Biochemist: The target is a helix-turn-helix transcriptional regulator from Pseudonocardia, possibly just one domain, and the binder is a nanobody, numbered sequentially along its chain.

Target: MGRPDGVAHDGCPIARTSALLRDSWTVLVVRDLGDGLHRFDDLVAHLGISRTVLAGRLAELVAVGAVERVDYREPGSRRRQEYHLTAAGEELGPVLAAMGTWGRRHLPRALPRTGRARRLPSAPRTG

Starting binder: QVQLQESGGGLVQAGGSLRLSCAASGSISDLIFMGWYRQAPGKEREFVAGIYDNGFTLYADSVKGRFTISRDNDTVYLQMNSLKPEDTAVYYCAAGTGVWGRRPELQDYWGQGTQVTVSS

Modelled complex:
Amino acid sequence: MGRPDGVAHDGCPIARTSALLRDSWTVLVVRDLGDGLHRFDDLVAHLGISRTVLAGRLAELVAVGAVERVDYREPGSRRRQEYHLTAAGEELGPVLAAMGTWGRRHLPRALPRTGRARRLPSAPRTG
Amino acid sequence: QVQLQESGGGLVQAGGSLRLSCAASGSISDLIFMGWYRQAPGKEREFVAGIYDNGFTLYADSVKGRFTISRDNDTVYLQMNSLKPEDTAVYYCAAGTGVWGRRPELQDYWGQGTQVTVSS
């Protein structure tokens, strides 16, 4: 949610979906979850994302029902939490793939001048 | 529409190295992911390593730290170091348009495979 207005209303399903997906970290978290990274620390290590940002992105995904948090206990009593895509979350895969296909065809990479156009420091492109 | 051609397989002693290459050709503009799977005799095909079109990489735990995936345009390379007899398998290049590269059912294109044999 980068804007103070407009995004707060819930009249347009596209607007609500884009508010969820506007952040490249959210896209990467969904990708990693679908690729089988379920533990908070594994997501931090793989993405290089700050713990505060990851916690916020996971909380948003849980709140909309795309991700569920599961408490897990191994024999030997170590408690841990895993995050898993729900059936609704699995439906984000085709959405992100379509966004990537369109972006690759129509939004070419710009020439590298500051490093931003070549590679985003906080998140990679999805498509 | 998309053809994948592997190369670089062979016979090597344990502890040795090999570099696999996978060249993609055809209608490759929609590919998001390219990567490697392997299949040993009598076992299921398993994910090895892969790379997304933005450079993001994935590795199976069994190869992490020993194998390195990289990409140069439409060619993907797998540098395999510290090879073990357990790495013996047919290695398959795979590519897809989905966002989850570790899921074999989401890969649209497969190469014919290249044999890697690691002798003890």
């Amino acid at each position: 949610m980068g804007r103070p207005d407009g995004v707060a209303h819930d009249g347009c399903p596209i607007a609500r979906t884009s508010a969820l997906l506007r952040d490249s970290w959210t896209v990467l978290v969904v990708r990693d979850l679908g690729d089988g990274l379920h533990r908070f620390d594994d997501l931090v290590a793989h993405l290089g994302i700050s713990r505060t940002v990851l916690a916020g992105r996971l909380a948003e995904l849980v709140a909309v029902g795309a991700v569920e948090r599961v408490d897990y206990r191994e024999p030997g009593s170590r408690r841990r939490q895993e995050y898993h895509l729900t059936a609704a979350g699995e439906e984000l895969g085709p959405v992100l793939a379509a966004m990537g296909t369109w972006g690759r065809r129509h939004l070419p990479r710009a020439l590298p001048r500051t490093g931003r156009a070549r590679r985003l420091p906080s998140a990679p492109r999805t498509g | 529409q998309v053809q994948l051609q592997e190369s670089g397989g062979g016979l090597v002693q344990a502890g040795g190295s090999l570099r696999l290459s996978c060249a993609a050709s055809g209608s490759i503009s929609d590919l998001i992911f390219m990567g490697w799977y392997r299949q040993a005799p009598g076992k299921e095909r398993e994910f090895v390593a892969g790379i997304y079109d933005n450079g993001f990489t994935l590795y199976a735990d069994s190869v992490k730290g020993r194998f390195t995936i990289s990409r140069d345009n439409d060619t993907v390379y797998l540098q395999m170091n510290s090879l073990k007899p357990e790495d013996t398998a047919v290695y398959y290049c795979a590519a897809g348009t989905g966002v989850w590269g570790r899921r074999p059912e989401l890969q649209d294109y497969w190469g014919q495979g290249t044999q890697v044999t690691v002798s003890s």

Where is the site?

Structural biologist: Mostly on helices, around target Arg31, Asp35, Glu90, Ala97 and Arg104. Every structure and binding outcome here is computed, not measured. Each round is compared with the best design so far, the reference.

Biochemist: Does the binder hold the target more tightly with T97Y and V99I in CDR3?

Structural biologist: Yes, it is predicted to, and this becomes the reference. Ile99 lies against target Gly93, Leu96 and Ala97, as valine did, while position 97 still only grazes target Ala97. Isoleucine may fill that nonpolar patch better, but neither mutation is isolated.

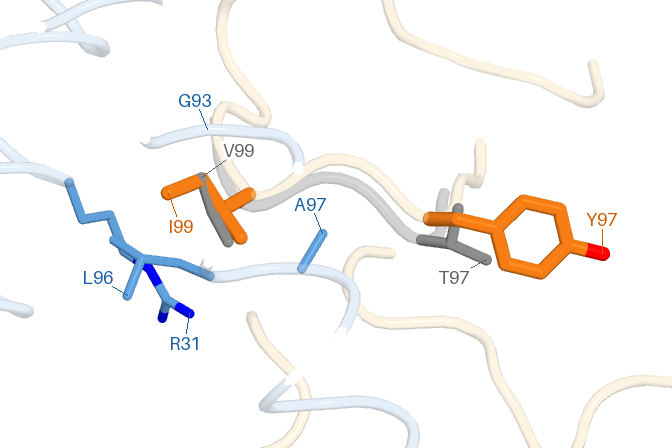
V99I and T97Y near target Arg31, Gly93, Leu96 and Ala97, with old side chains gray, new ones orange and target residues blue. Each close-up shows one of several predicted models, with close polar atoms joined by dashes; the discussion ignores those that don't recur across predictions.

Biochemist: Should G101V, also in CDR3, be avoided?

Structural biologist: On this reference, yes: predicted binding drops sharply. Gly101 makes a backbone hydrogen bond to target Asp35, and the variant has no reliable placement. Valine restricts the backbone more, which may matter in this setting.

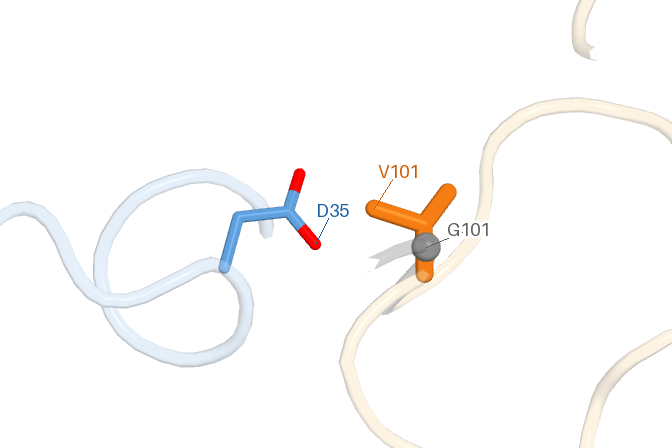
G101V beside target Asp35.

Biochemist: After I32L, Y52V and Y97R, does it bind more or less avidly?

Structural biologist: Far less, the prediction suggests, with no dependable binding mode. In the reference, CDR1's Ile32 touches target Ala97, CDR2's Tyr52 lies against target Arg31 and hydrogen-bonds to Asp35, and Tyr97 is peripheral. Valine cannot make that hydrogen bond, but any of the mutations could be responsible.

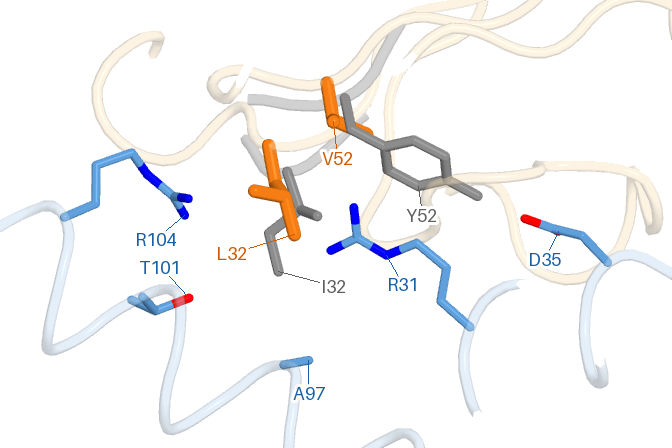
I32L and Y52V laid onto the reference pose, near target Arg31, Asp35, Ala97 and Arg104.

Biochemist: Does N54G in CDR2 tighten binding?

Structural biologist: No, modelled binding is weaker. Asn54 brushes target Leu28 and Arg31; with glycine, the binder repositions and that residue skims target Arg109. Such light contacts explain little, though asparagine may help shape the loop.

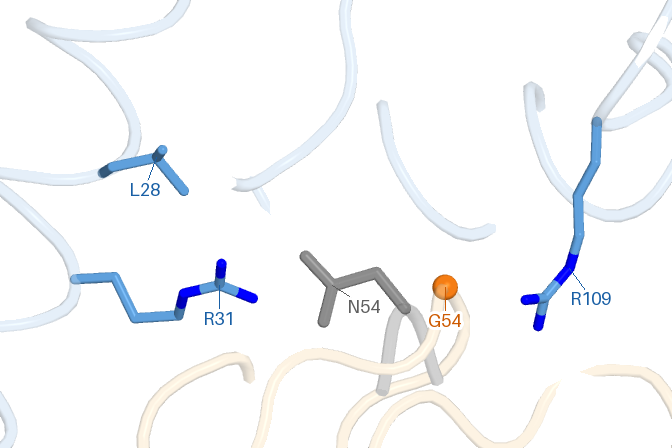
N54G with target Leu28, Arg31 and Arg109.

Biochemist: Should we avoid G26F in CDR1 with T57Y and L58I in CDR2?

Structural biologist: As a set, yes; predicted binding falls. Position 26 stays off the target, 57 keeps its backbone hydrogen bond to target His46, and 58 moves from target Asp35 to His46. As the binder shifts, its Asp30 and Tyr97 meet target Arg104, but its Ser29 hydrogen bond and Asp53 packing there disappear, as does Asp30's salt bridge to target Arg105. Those losses plausibly outweigh the gains.

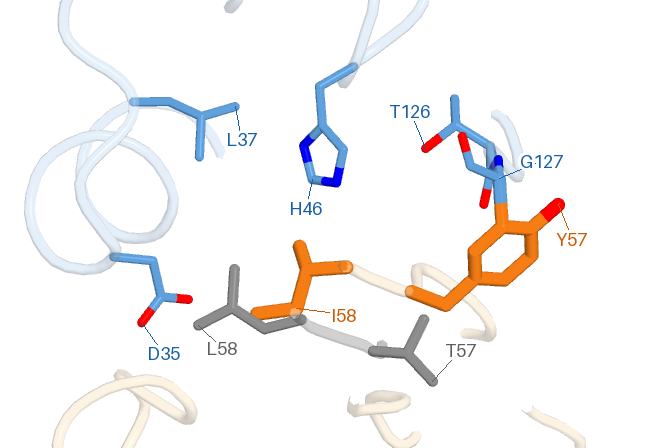
T57Y and L58I near target Asp35, Leu37 and His46.

Biochemist: More or less avid with S29D, Y52H and Y97K?

Structural biologist: Apparently neither; computed binding looks unchanged, so the reference stays. Asp29 keeps serine's backbone hydrogen bond to target Arg104, and Lys97 remains marginal. His52 still rests against target Arg31 but lacks the bond to Asp35, and binder Asp53 loses its packing against Arg104. So Tyr52's hydrogen bond seems dispensable, at least in this combination.

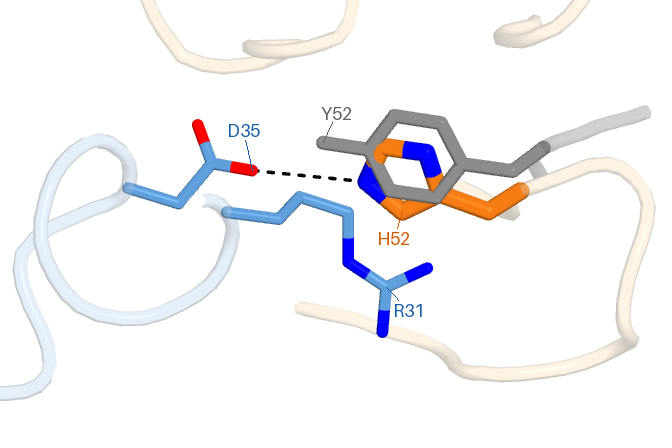
Y52H beside target Arg31 and Asp35.

Biochemist: Is binding tighter with G101R?

Structural biologist: No, it is predicted to be far weaker. Arginine might seem a natural partner for target Asp35, but glycine's bond to it uses the backbone, and the variant finds no convincing position. Crowding charge beside binder Arg102 and Arg103 may be unhelpful.

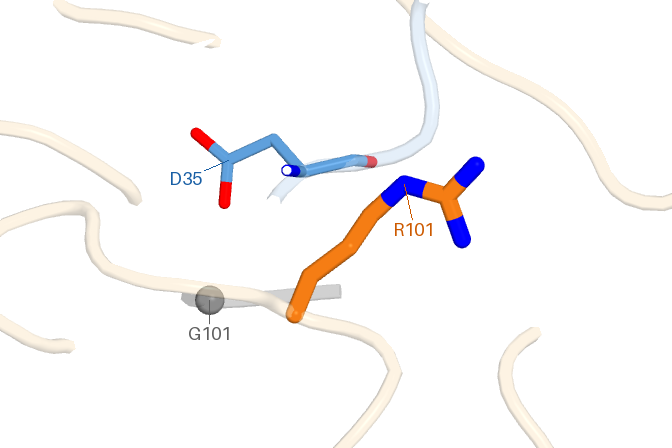
G101R beside target Asp35.

Biochemist: Should D53E, Y97V and G101S be avoided?

Structural biologist: Together, yes: expected binding plummets, and the complex cannot be placed reliably. In the reference, CDR2's Asp53 forms a salt bridge with target Arg104, Tyr97 hardly reaches Ala97, and Gly101 bonds to Asp35. Glutamate keeps the charge but lengthens the reach; its effect cannot be separated from the others.

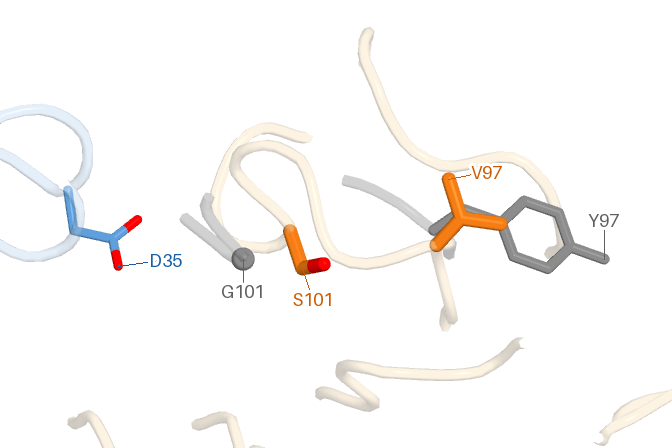
Y97V and G101S laid onto the reference pose, with target Asp35.

Biochemist: What do I28T and L31M in CDR1 do to avidity?

Structural biologist: They lower it greatly in the model. Position 28 has no lasting contact either way, and Met31 loses leucine's light touch on target Arg104. The binder resettles: its Asp30 swaps target Arg105 for Arg109, Tyr97 meets Arg104, and Ile99 meets Arg31, while Ser29's hydrogen bond and Asp53's packing at Arg104 go. I infer a disturbed CDR1.

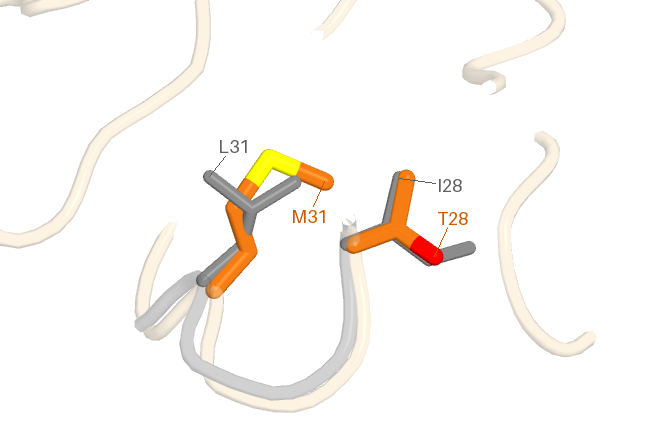
I28T and L31M, with the old binder laid onto the new pose and no target residue close enough to draw.

Biochemist: Does it bind more tightly with S29L, Y52F and Y97F?

Structural biologist: No, predicted binding is much weaker, with no trustworthy pose. Both tyrosines lose their hydroxyls, including the one at 52 that can bond to target Asp35, and a greasy leucine replaces Ser29, whose backbone bonds to target Arg104. Since the His52 variant managed without the Asp35 bond, that loss alone is a doubtful explanation.

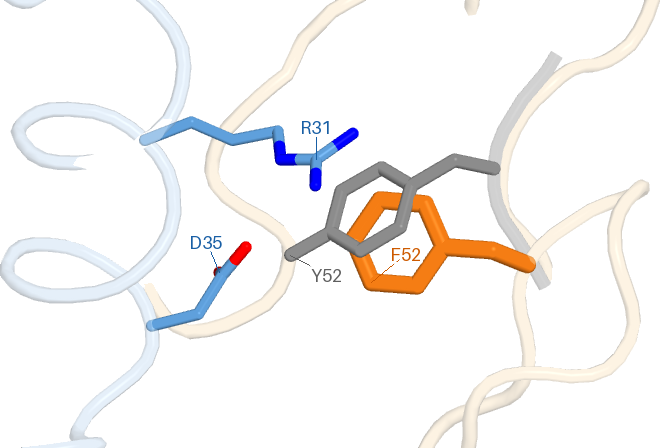
Y52F beside target Arg31 and Asp35.

Biochemist: Should F56D in CDR2, paired with G101V, be avoided?

Structural biologist: Yes, this pair is computed to bind far worse. Phe56 lies against target His46 and Leu47, whereas Asp56 only skims Arg104 in a displaced pose. Val101 lacks glycine's bond to target Asp35, and binder Arg102 loses its bond to that residue's backbone, suggesting a loosened CDR3.

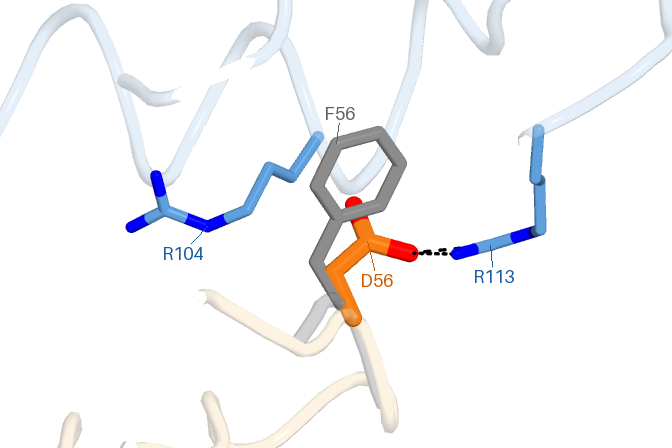
F56D, with the old binder laid onto the new pose, near target Arg104 and Arg113.

Biochemist: And F56D alone, more or less avid?

Structural biologist: More avid, by prediction, and it becomes the reference. Asp56 gives up target His46 and Leu47 for a salt bridge with Arg31. The binder adjusts, bringing its Asp30 against target Arg104 and moving Ile99 from Ala97 to Arg31. Pairing with arginine seems worth more than the ring's packing, and the comparison implicates Val101 in the previous round's drop.

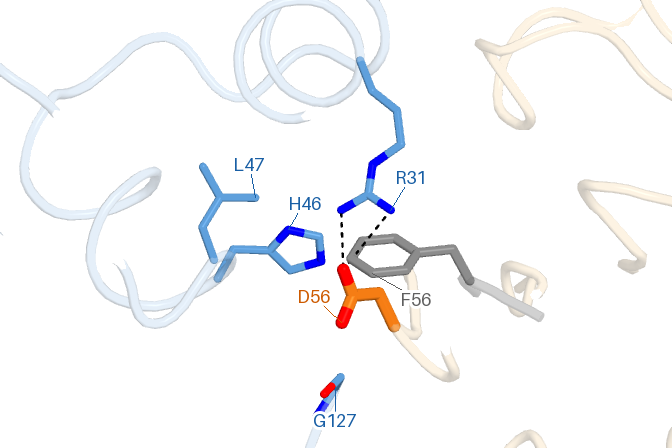
F56D with target Arg31, His46 and Leu47.

Biochemist: Is binding tighter with N54A and, in CDR3, R103T?

Structural biologist: No, it is modelled as far weaker. Arg103 hydrogen-bonds to target Gly34's backbone and forms a salt bridge with Glu90; short, neutral threonine keeps neither. The binder moves, and position 54 drifts from target Leu28 and Arg31 toward Arg109. Losing arginine is a likely cause, but the earlier change at 54 also hurt.

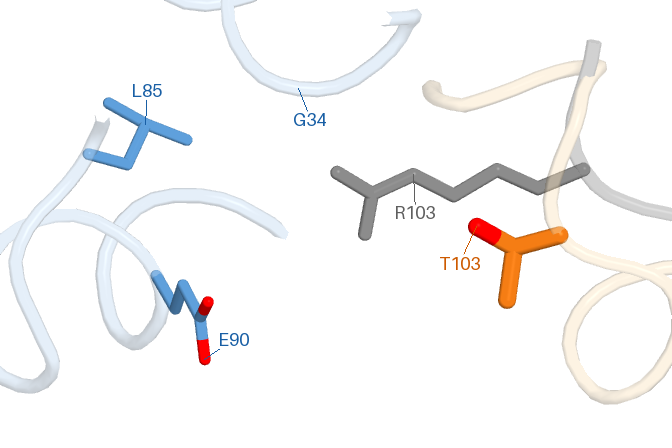
R103T near target Gly34, Leu85 and Glu90.

Biochemist: Should we avoid I28T and G101V with Q107Y in CDR3?

Structural biologist: No, they boost predicted binding and give a new reference. Val101 now keeps the backbone bond to target Asp35, while 28 and 107 make no lasting contact before or after. Binder Ile32 gains packing with target Arg104, Tyr52 with Asp35, and Leu58 with Leu37, though Asp30 leaves Arg104. The contacts don't reveal why valine is tolerated here; its effect apparently depends on the other mutations.

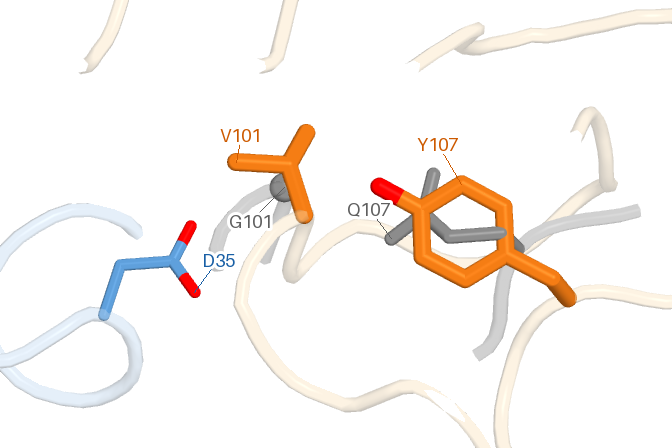
G101V and Q107Y, with target Asp35.

Biochemist: After L31E in CDR1 and W100K in CDR3, is it more or less avid?

Structural biologist: Much less, the model suggests, and no credible pose emerges. Leu31's backbone bonds to target Arg104. Trp100 bonds to the backbones of target Val30 and Arg31 and nestles among Arg31, Gly34, Asp35, Leu85, Glu90 and Gly93. Lysine probably cannot replace that broad ring, although L31E may contribute.

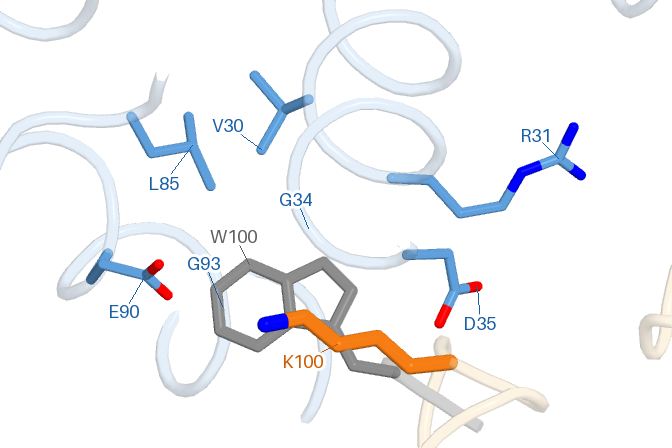
W100K among target Val30, Arg31, Gly34, Asp35, Leu85, Glu90 and Gly93.

Biochemist: Which design is best overall?

Structural biologist: The one carrying I28T, F56D, T97Y, V99I, G101V and Q107Y. Its modelled interface is confident, and it is predicted to bind far better than the start.

Final binder: QVQLQESGGGLVQAGGSLRLSCAASGSTSDLIFMGWYRQAPGKEREFVAGIYDNGDTLYADSVKGRFTISRDNDTVYLQMNSLKPEDTAVYYCAAGYGIWVRRPELYDYWGQGTQVTVSS

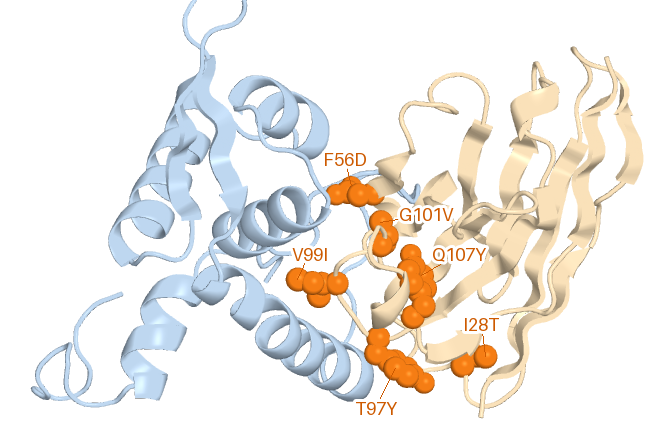
The final complex, target pale blue and binder pale orange, with side chains that differ from the start as orange spheres.

Biochemist: So what does this target want?

Structural biologist: The predictions favor a CDR3 with tryptophan at 100, a branched nonpolar residue at 99 against target Leu96 and Ala97, backbone bonds from 101 and 102 to target Asp35, and arginine at 103 for target Glu90. They also favor acids facing the target's arginines: binder Asp56 for Arg31 and Arg119, Asp53 for Arg104, and Asp30 for Arg105. Binder Asn54, which finally hydrogen-bonds to target Arg31, is worth keeping, as are an aromatic ring at 52, Leu58, and the backbone bonds from 29 and 31 to target Arg104.

They disfavor glycine at 54, arginine at 101, and the combinations that replace Leu31, Trp100 or Arg103. Valine at 101 is favored only alongside Thr28, Asp56 and Tyr107, so judge it with the whole design.